The target was a lactococcin 972 family bacteriocin from Agromyces atrinae, possibly a single domain of it: MKRKNSARAAAIATVTAALLLGGSGAAHAVTEYPEGGVWTYGVYEPGSTPYAYSTYKHSYKTHGSSVRTTSGILYRSPDKAPGQTAHVEEATGYLNNKFFYRVNG
The binder was a nanobody (VHH) of 118 residues, and its starting sequence was: QVQLVETGGGLVQPGGSLKLSCAASGSISSRSSVGWYRQAPGKQRELVATMGRGGFIISEDSVKGRFTISRDNAKNTVYLQMNSLKPEDTAVYYCNAESYSVSGTEYWGQGTQVTVSS

Co-folded model of the target and the binder:
Amino acid sequence: MKRKNSARAAAIATVTAALLLGGSGAAHAVTEYPEGGVWTYGVYEPGSTPYAYSTYKHSYKTHGSSVRTTSGILYRSPDKAPGQTAHVEEATGYLNNKFFYRVNG
Amino acid sequence: QVQLVETGGGLVQPGGSLKLSCAASGSISSRSSVGWYRQAPGKQRELVATMGRGGFIISEDSVKGRFTISRDNAKNTVYLQMNSLKPEDTAVYYCNAESYSVSGTEYWGQGTQVTVSS
């Protein structure tokens, strides 16, 4: 039986997006610091279409990020080398998006 | 299959400007995110700026206000306008494109040298 590493540990944050009306499409961002990295995620609306995004950076471990949109499809960033920023975004609905980060040991 | 080729690098004095271009051979889907990274000798490759498919921009703090990423999807080209260059900006600059999918795929260019020196 193959042992799983810490890369399969994922934090799930469900964000009820608040839509900013008017102005530039500033996203309601949540920033957290799990596993010693910097994780920012939320929904932003460039024009009339909301996008869910997940951004994660870890300084010394391979890492990635993902979003699951309202369609239920999981979109993943590539695995990123330490110090690089992982980012993924996809067009979605406003509510019930799921956001993820991953750290690969 | 996507190939990325950077141009526009060179030698410039401090305070000067350069505009890097990244031409894609093959289809860069409007669904792809694009970005610029840089690597100085002995350092990790670090993010300079990325732009998501919806236009979300992430920039490294040290370049905010000085560097601007843009893209022209019709020309399959990504740009980095670099103003107020400093010696610390000396590095090889790489273009990156990422396709968000179940497996996540990325492509890198070969890089272009930017040298900021008196």
């Amino acid at each position: 039986m193959k042992r799983k590493n810490s890369a399969r540990a994922a934090a799930i944050a469900t964000v009820t997006a608040a839509l900013l009306l008017g102005g530039s499409g500033a996203a309601h961002a949540v920033t957290e610091y799990p596993e010693g990295g910097v994780w920012t995620y939320g929904v932003y609306e460039p024009g009339s279409t909301p996008y869910a995004y997940s951004t994660y950076k870890h300084s010394y471990k391979t890492h990635g990020s993902s979003v699951r949109t309202t369609s239920g499809i999981l979109y993943r960033s590539p695995d990123k080398a330490p110090g690089q920023t992982a980012h993924v975004e996809e067009a979605t609905g406003y509510l019930n998006n799921k956001f993820f980060y991953r750290v690969n040991g | 299959q996507v190939q990325l080729v950077e141009t526009g690098g060179g030698l410039v004095q401090p305070g000067g400007s350069l505009k890097l271009s990244c031409a894609a051979s093959g289809s860069i889907s409007s669904r792809s995110s694009v970005g610029w990274y840089r690597q100085a000798p002995g350092k990790q490759r670090e993010l300079v700026a990325t732009m998501g498919r919806g236009g979300f921009i992430i920039s490294e703090d040290s370049v905010k206000g000085r560097f601007t990423i843009s893209r022209d999807n019709a020309k399959n080209t990504v740009y980095l306008q670099m103003n107020s260059l400093k010696p610390e900006d000396t590095a090889v600059y790489y273009c990156n494109a990422e396709s968000y999918s179940v497996s996540g795929t990325e492509y890198w260019g070969q890089g272009t040298q930017v040298t900021v020196s008196s």

Residues were numbered sequentially along each chain, not by an antibody scheme. The target surface considered here combined strands (Y44 to K57, L74 to R76, H87 to E90) with loops (S59, S77 to K80, P82 to T85). It offered tyrosines, the basic residues K57, K80 and R76, and the acidic pair E89 and E90. All structures and outcomes below were computed, not measured, so experiments might show different effects on binding.

Step 1 combined G52→I in CDR2 with E98→V in CDR3. For the G52→I, E98→V variant, predicted binding to the target probably deteriorated. The parent sequence stayed as it was. Neither it nor the variant was placed reliably on the target, so no contacts could explain the result. Chemically, the pair added a bulky nonpolar side chain at 52 and removed a negative charge at 98.

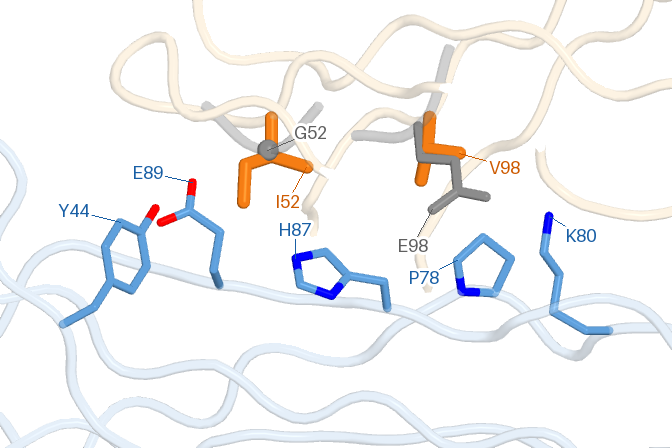
G52→I and E98→V, old side chains in gray and new ones in orange, with target residues Y44, P78, K80, H87 and E89 in blue. Each close-up shows one of several predicted models, with close polar atoms joined by dashes; the text counts only contacts that most of the models share.

Step 2 paired G52→F in CDR2 with S99→N in CDR3. The way I see it, G52→F with S99→N was a predicted loss for binding, and the parent sequence was kept. One mutation put a large aromatic ring where glycine had no side chain; the other exchanged one small polar residue for a somewhat larger one. Again neither model gave a dependable placement, so the cause remained open.

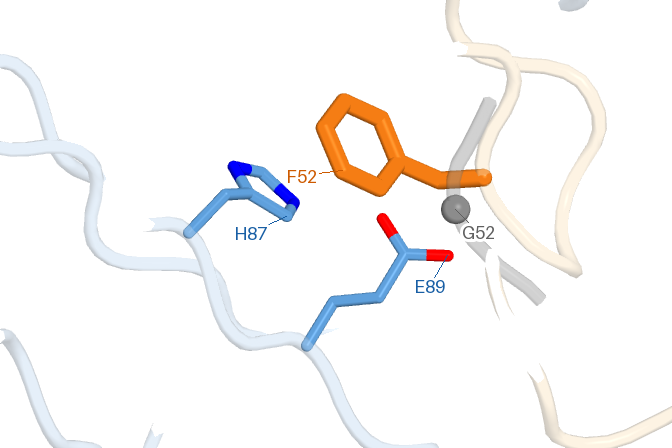
G52→F in CDR2, shown with target residues H87 and E89.

Step 3 brought together G52→T in CDR2 and V102→P in CDR3. Judged against the parent sequence, G52→T with V102→P conferred diminished predicted binding to the target, and it was not carried forward. Threonine was smaller than the residues tried earlier at 52, while proline restricted the backbone at 102. Without a trustworthy interface before or after, the two effects could not be separated.

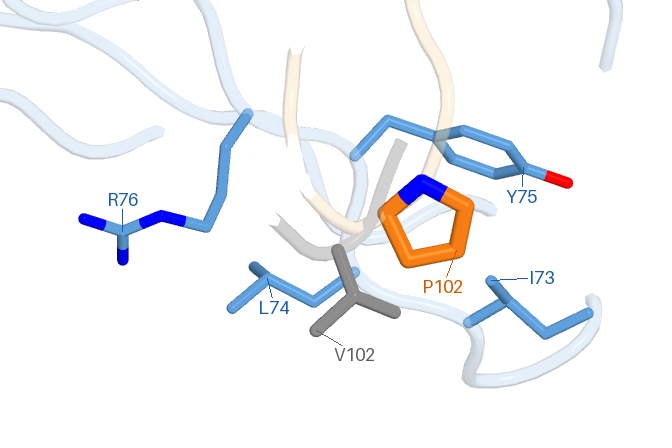
V102→P in CDR3, shown with target residues I73, L74, Y75 and R76.

Step 4 joined F56→L in CDR2 to E106→Q in CDR3. F56→L with E106→Q / the target: highly favorable, by prediction. The gain was large, and this became the parent sequence. A confident interface now appeared. L56 lay against target Y44 and Y53, and its backbone hydrogen-bonded to Y44. Q106 touched P78 and hydrogen-bonded to K80 and to the backbone of D79. A plausible reading was that a nonpolar side chain suited the tyrosines and a neutral polar one suited the loop, though the step did not show which mutation mattered more.

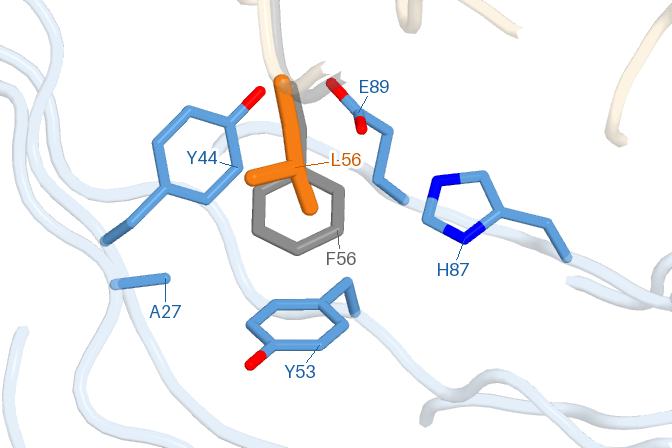
F56→L in CDR2, shown with target residues A27, Y44, Y53, H87 and E89.

Step 5 tested V102→P again, now with G104→A, both in CDR3. If V102→P and G104→A were applied to the binder, predicted binding would go up, and the pair was carried forward. P102 gave up a backbone hydrogen bond to target R76, and nearby S101 lost a backbone-to-backbone one with the same residue. In return, A104 made firmer contact with R76, S77 and P78, where glycine had made only slight contact, and S101 now rested on Y75. The small methyl group of alanine may have helped fill this area, but the proline's share was unknown.

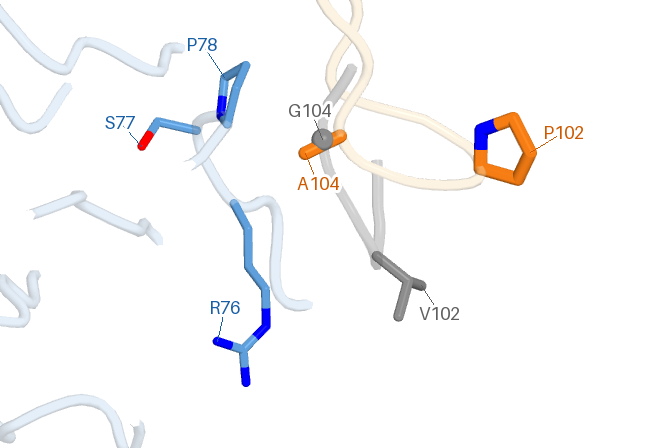
V102→P and G104→A in CDR3, shown with target residues R76, S77 and P78.

Step 6 introduced R31→Y in CDR1 and G54→W in CDR2. In the presence of R31→Y and G54→W, predicted binding to the target appeared greatly diminished, so the parent sequence stood. Position 31 had no stable contact before or after. W54 covered target Y51, but the backbone hydrogen bond from G54 to E89 was gone. So were the salt bridge from R53 to E90 and the backbone hydrogen bond from L56 to Y44. The added aromatic contact probably did not repay those polar losses.

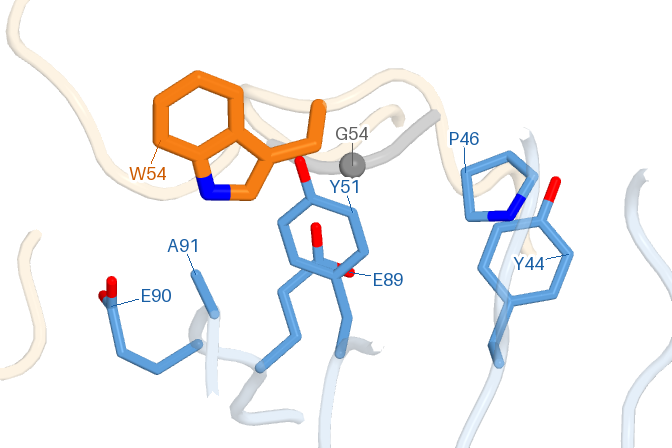
G54→W in CDR2, shown with target residues Y44, P46, Y51, E89, E90 and A91.

Step 7 changed I58→Q in CDR2 and Q106→V in CDR3. For the I58→Q, Q106→V variant, predicted binding probably deteriorated, and by a wide margin; the parent sequence was retained. I58 had pressed against target T55 and H87, while Q106 had held P78, D79 and K80. The variant no longer had a reliable placement. The swap put a polar group in a nonpolar contact and removed one from a hydrogen-bonding position, which may explain the loss, although the two were not tested apart.

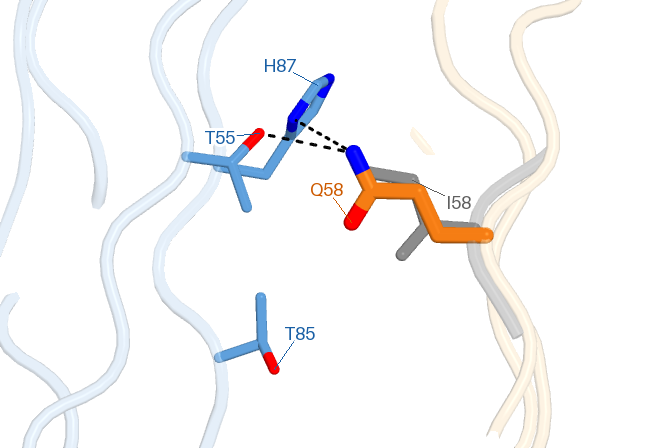
I58→Q in CDR2, shown with target residues T55, T85 and H87.

Step 8 made two CDR2 mutations, G52→R and L56→G. The way I see it, G52→R with L56→G was a large predicted loss for binding, and it was set aside. G52 had only grazed target E89, whereas L56 had covered Y44 and Y53. No dependable interface remained. Glycine at 56 could not supply leucine's nonpolar side chain, a likely contributor; an arginine near E89 was evidently not enough to compensate.

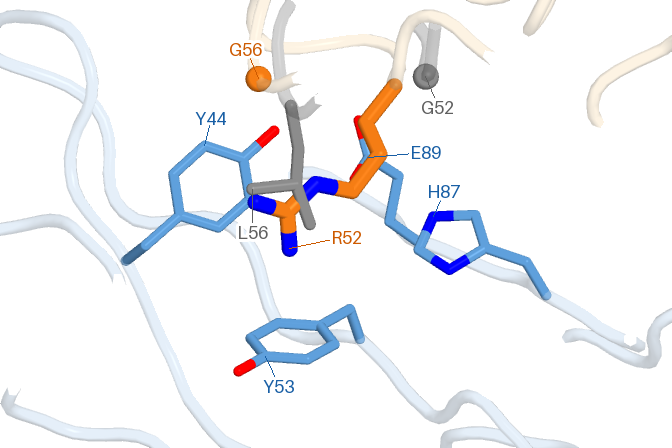
G52→R and L56→G in CDR2, shown with target residues Y44, Y53, H87 and E89.

Step 9 returned to the same positions with G52→S and L56→W. Judged against the parent sequence, G52→S with L56→W conferred much diminished predicted binding to the target. The parent sequence was unchanged. The contacts of L56 with Y44 and Y53 could no longer be placed with confidence. Tryptophan was nonpolar enough for tyrosine neighbors but much larger than leucine, so size may have been the difficulty. The serine at 52 was a small change, yet its effect was not isolated.

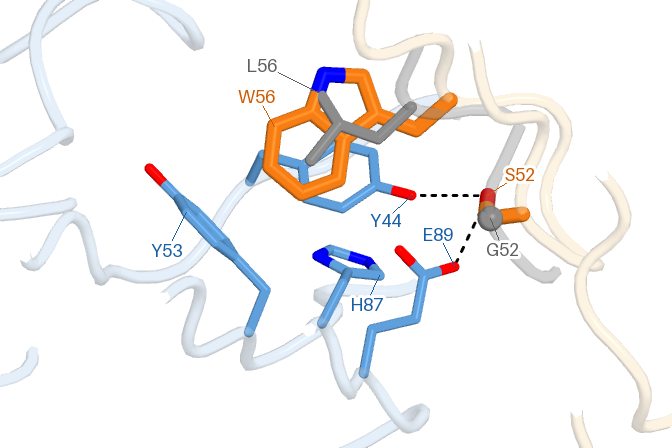
G52→S and L56→W in CDR2, shown with target residues Y44, Y53, H87 and E89.

Step 10 altered neighboring CDR2 residues, R53→K and G54→P. R53→K with G54→P / the target: unfavorable, by prediction. The parent sequence remained in place. K53 kept a backbone hydrogen bond to target E89 but lost arginine's salt bridge with E90, which R31 of the binder took up instead. P54 gained contact with Y44, P46 and Y51 but lost glycine's backbone hydrogen bond to E89. L56 also lost its backbone hydrogen bond to Y44, and I58 its contact with T55. The new nonpolar contact probably did not offset the lost polar ones.

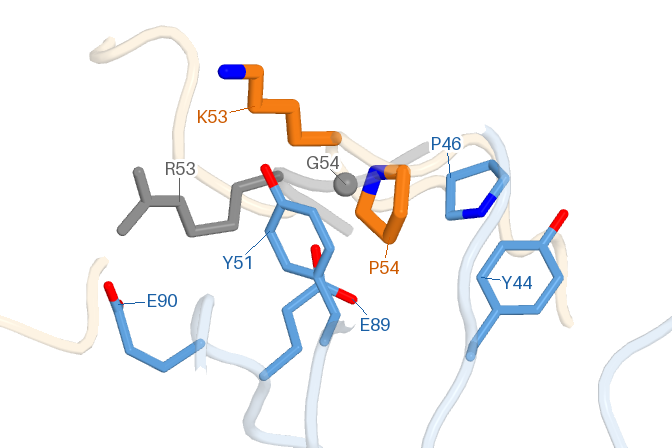
R53→K and G54→P in CDR2, shown with target residues Y44, P46, Y51, E89 and E90.

Step 11 placed arginine at two sites, I58→R in CDR2 and A104→R in CDR3. If I58→R and A104→R were applied to the binder, predicted binding would go down sharply, so neither was kept. I58 had met T55 and H87, and A104 had met R76, S77 and P78. The variant had no reliable interface. Long, charged side chains probably suited neither small nonpolar contact, and the one at 104 would also have faced the like charge of target R76.

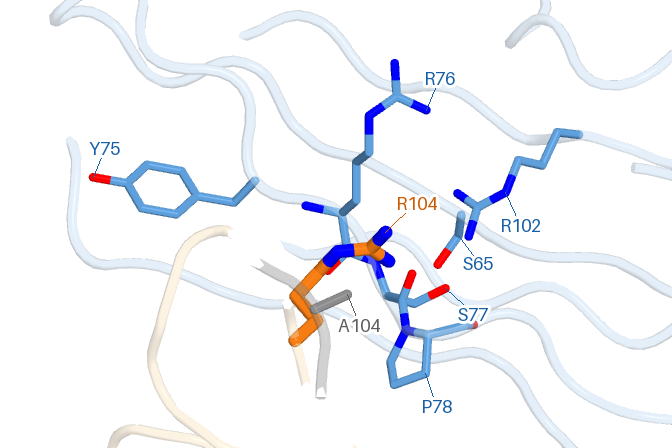
A104→R in CDR3, the variant laid onto the earlier design's pose, with target residues S65, Y75, R76, S77, P78 and R102.

Step 12 combined R31→T in CDR1 with L56→F in CDR2. In the presence of R31→T and L56→F, predicted binding to the target appeared diminished, and the parent sequence was kept. F56 retained the contacts with Y44 and Y53 and added H87. Elsewhere, binder residue Q44 lost its hydrogen bond to the backbone of S59, E60 its salt bridge with K57, and Y100 its contact with H87. Phenylalanine's larger ring may have cost more around it than it gained locally. Position 31 had no stable contact in either model.

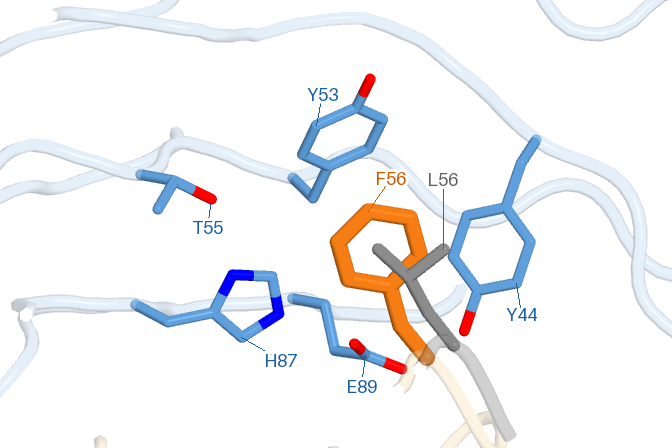
L56→F in CDR2, shown with target residues Y44, Y53, T55, H87 and E89.

Step 13 made two CDR3 mutations, E98→D and T105→V. For the E98→D, T105→V variant, predicted binding to the target probably improved, and it became the parent sequence. D98 preserved the salt bridge with target K80 and the contact with P78, while also lying against K80. Position 105 touched P78 only lightly both times. R31 now reached Y75 and formed a salt bridge with E90, although Q44 lost contact with P82, and Y100 with S77 and P78. The shorter acid may have fitted better beside K80, but valine's part was not isolated.

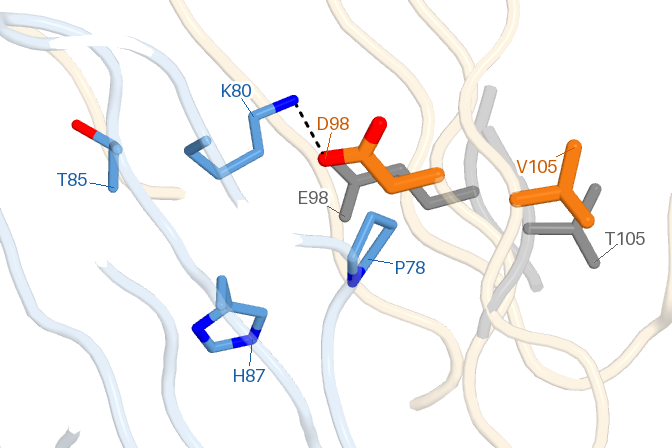
E98→D and T105→V in CDR3, shown with target residues P78, K80, T85 and H87.

Step 14 paired L56→G in CDR2 with A104→S in CDR3. The way I see it, L56→G with A104→S was a large predicted loss for binding, and it was discarded. The parent's L56 contacts with Y44 and Y53, and A104's contact with P78, had no dependable counterpart in the variant. Loss of the leucine side chain was again a likely factor. Serine was close to alanine in size but polar, and its separate effect was unknown.

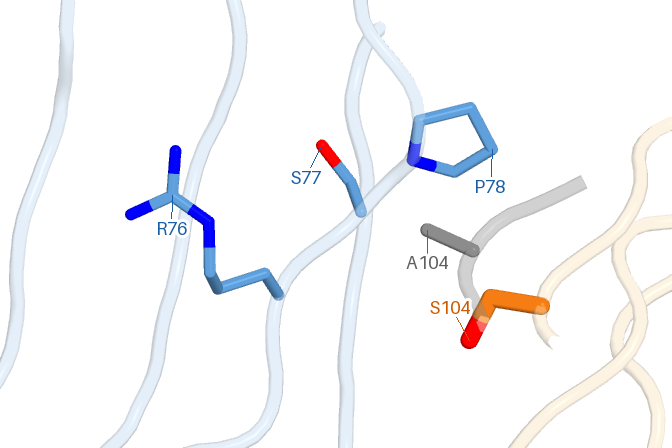
A104→S in CDR3, the variant laid onto the earlier design's pose, with target residues R76, S77 and P78.

Step 15 changed N96→V and D98→E, both in CDR3. Judged against the parent sequence, N96→V with D98→E conferred much diminished predicted binding to the target, so D98 stayed. E98 still formed the salt bridge with K80 and met P78, but no longer lay against K80. V96 lost a slight contact with K80, and R31 lost its contacts with Y75 and E90. Retaining the negative charge was therefore not sufficient; the longer acid, the loss of polar asparagine, or both may have been responsible.

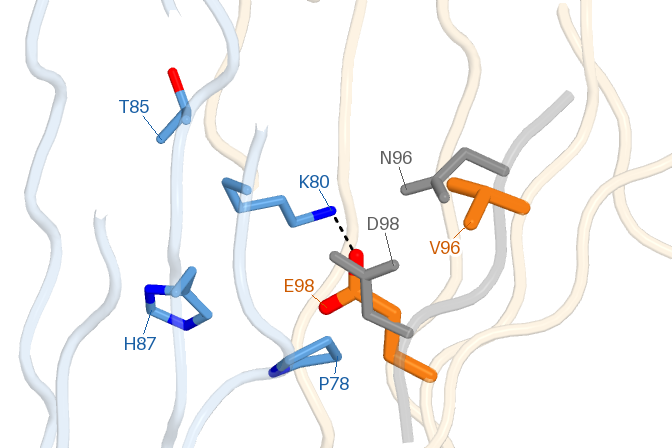
N96→V and D98→E in CDR3, shown with target residues P78, K80, T85 and H87.

Step 16 combined S33→Y in CDR1 with R53→H in CDR2. S33→Y with R53→H / the target: strongly unfavorable, by prediction. The parent sequence was unchanged. Y33 gained contact with H87, and H53 met Y51 and E89 with a backbone hydrogen bond to E89. However, the salt bridge from R53 to E90 disappeared, R31 no longer rested on Y75 and E90, and G54 lost a backbone hydrogen bond to Y44. The lost charge pairing probably outweighed the added aromatic contacts.

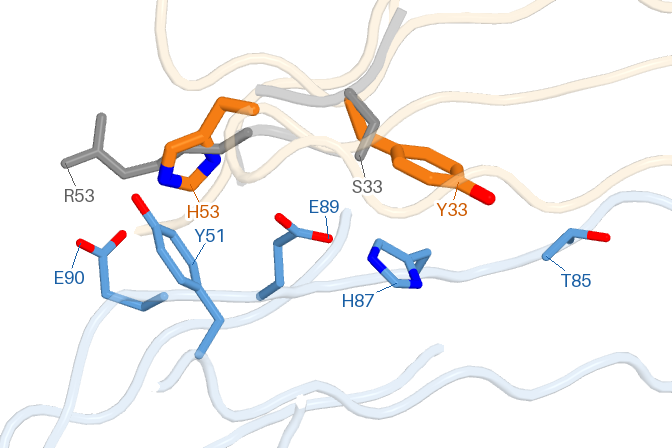
S33→Y in CDR1 and R53→H in CDR2, shown with target residues Y51, T85, H87, E89 and E90.

Step 17 made D98→W and S101→I, both in CDR3. If D98→W and S101→I were applied to the binder, predicted binding would go down sharply, and the parent sequence was retained. D98 had paired with K80, while S101 had touched Y75 and R76 and hydrogen-bonded to the backbone of R76. No reliable interface survived. Both mutations replaced polar side chains with nonpolar ones, which probably removed useful polar contacts.

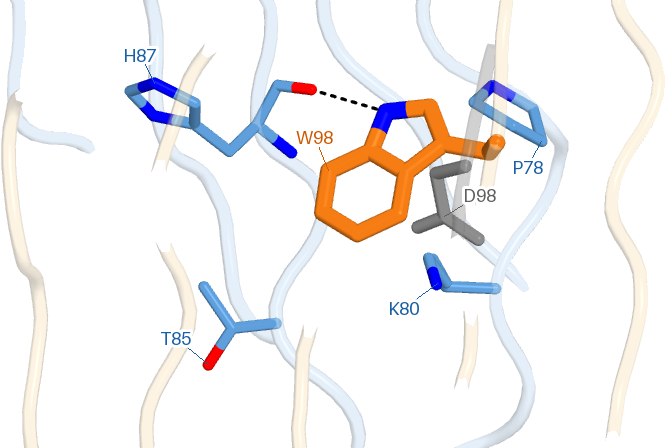
D98→W in CDR3, shown with target residues P78, K80, T85 and H87.

The best sequence overall was therefore the one from step 13, predicted to be far better than the start. It carried F56→L, E98→D, V102→P, G104→A, T105→V and E106→Q: QVQLVETGGGLVQPGGSLKLSCAASGSISSRSSVGWYRQAPGKQRELVATMGRGGLIISEDSVKGRFTISRDNAKNTVYLQMNSLKPEDTAVYYCNADSYSPSAVQYWGQGTQVTVSS

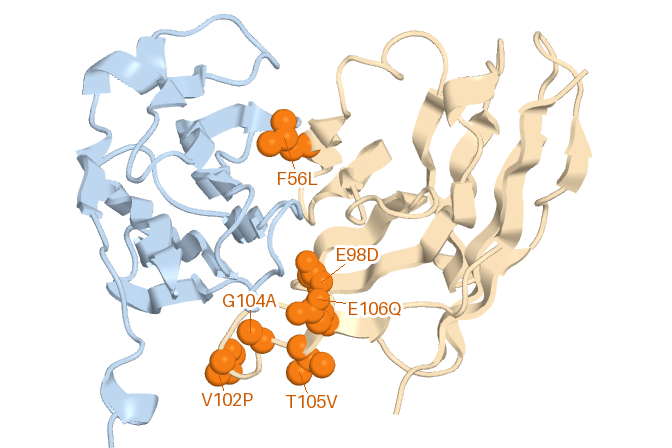
The whole final complex, with the target in pale blue, the binder in pale orange, and side chains that differ from the start as orange spheres.

Taken together, the predictions favored a binder that matched three parts of this target. Against the tyrosine-bearing strands, they favored medium-sized nonpolar side chains: leucine at 56, over Y44 and Y53, and isoleucine at 58, beside T55 and H87. Glycine, tryptophan and phenylalanine at 56 all accompanied losses, as did glutamine and arginine at 58.

Against the acidic E89 and E90, they favored arginine at 53, with R31 as a second partner for E90. Lysine and histidine at 53 both lost the salt bridge with E90. Glycine was favored at 54, where tryptophan and proline added contacts but came with weaker predicted binding. No replacement at 52 helped, whatever its size or charge, although each was tested with a partner.

Against the loop around P78 and K80, they favored a short acid at 98, a small nonpolar alanine at 104 and glutamine at 106. Serine at 101 served the neighboring R76. Bulk or positive charge at 104, and loss of the acid at 98, were best avoided. Proline at 102 appeared in both a losing and a winning pair, so its value remained uncertain, as did that of valine at 105. Since every step changed two residues, these preferences were inferences about positions, not proven effects of single mutations.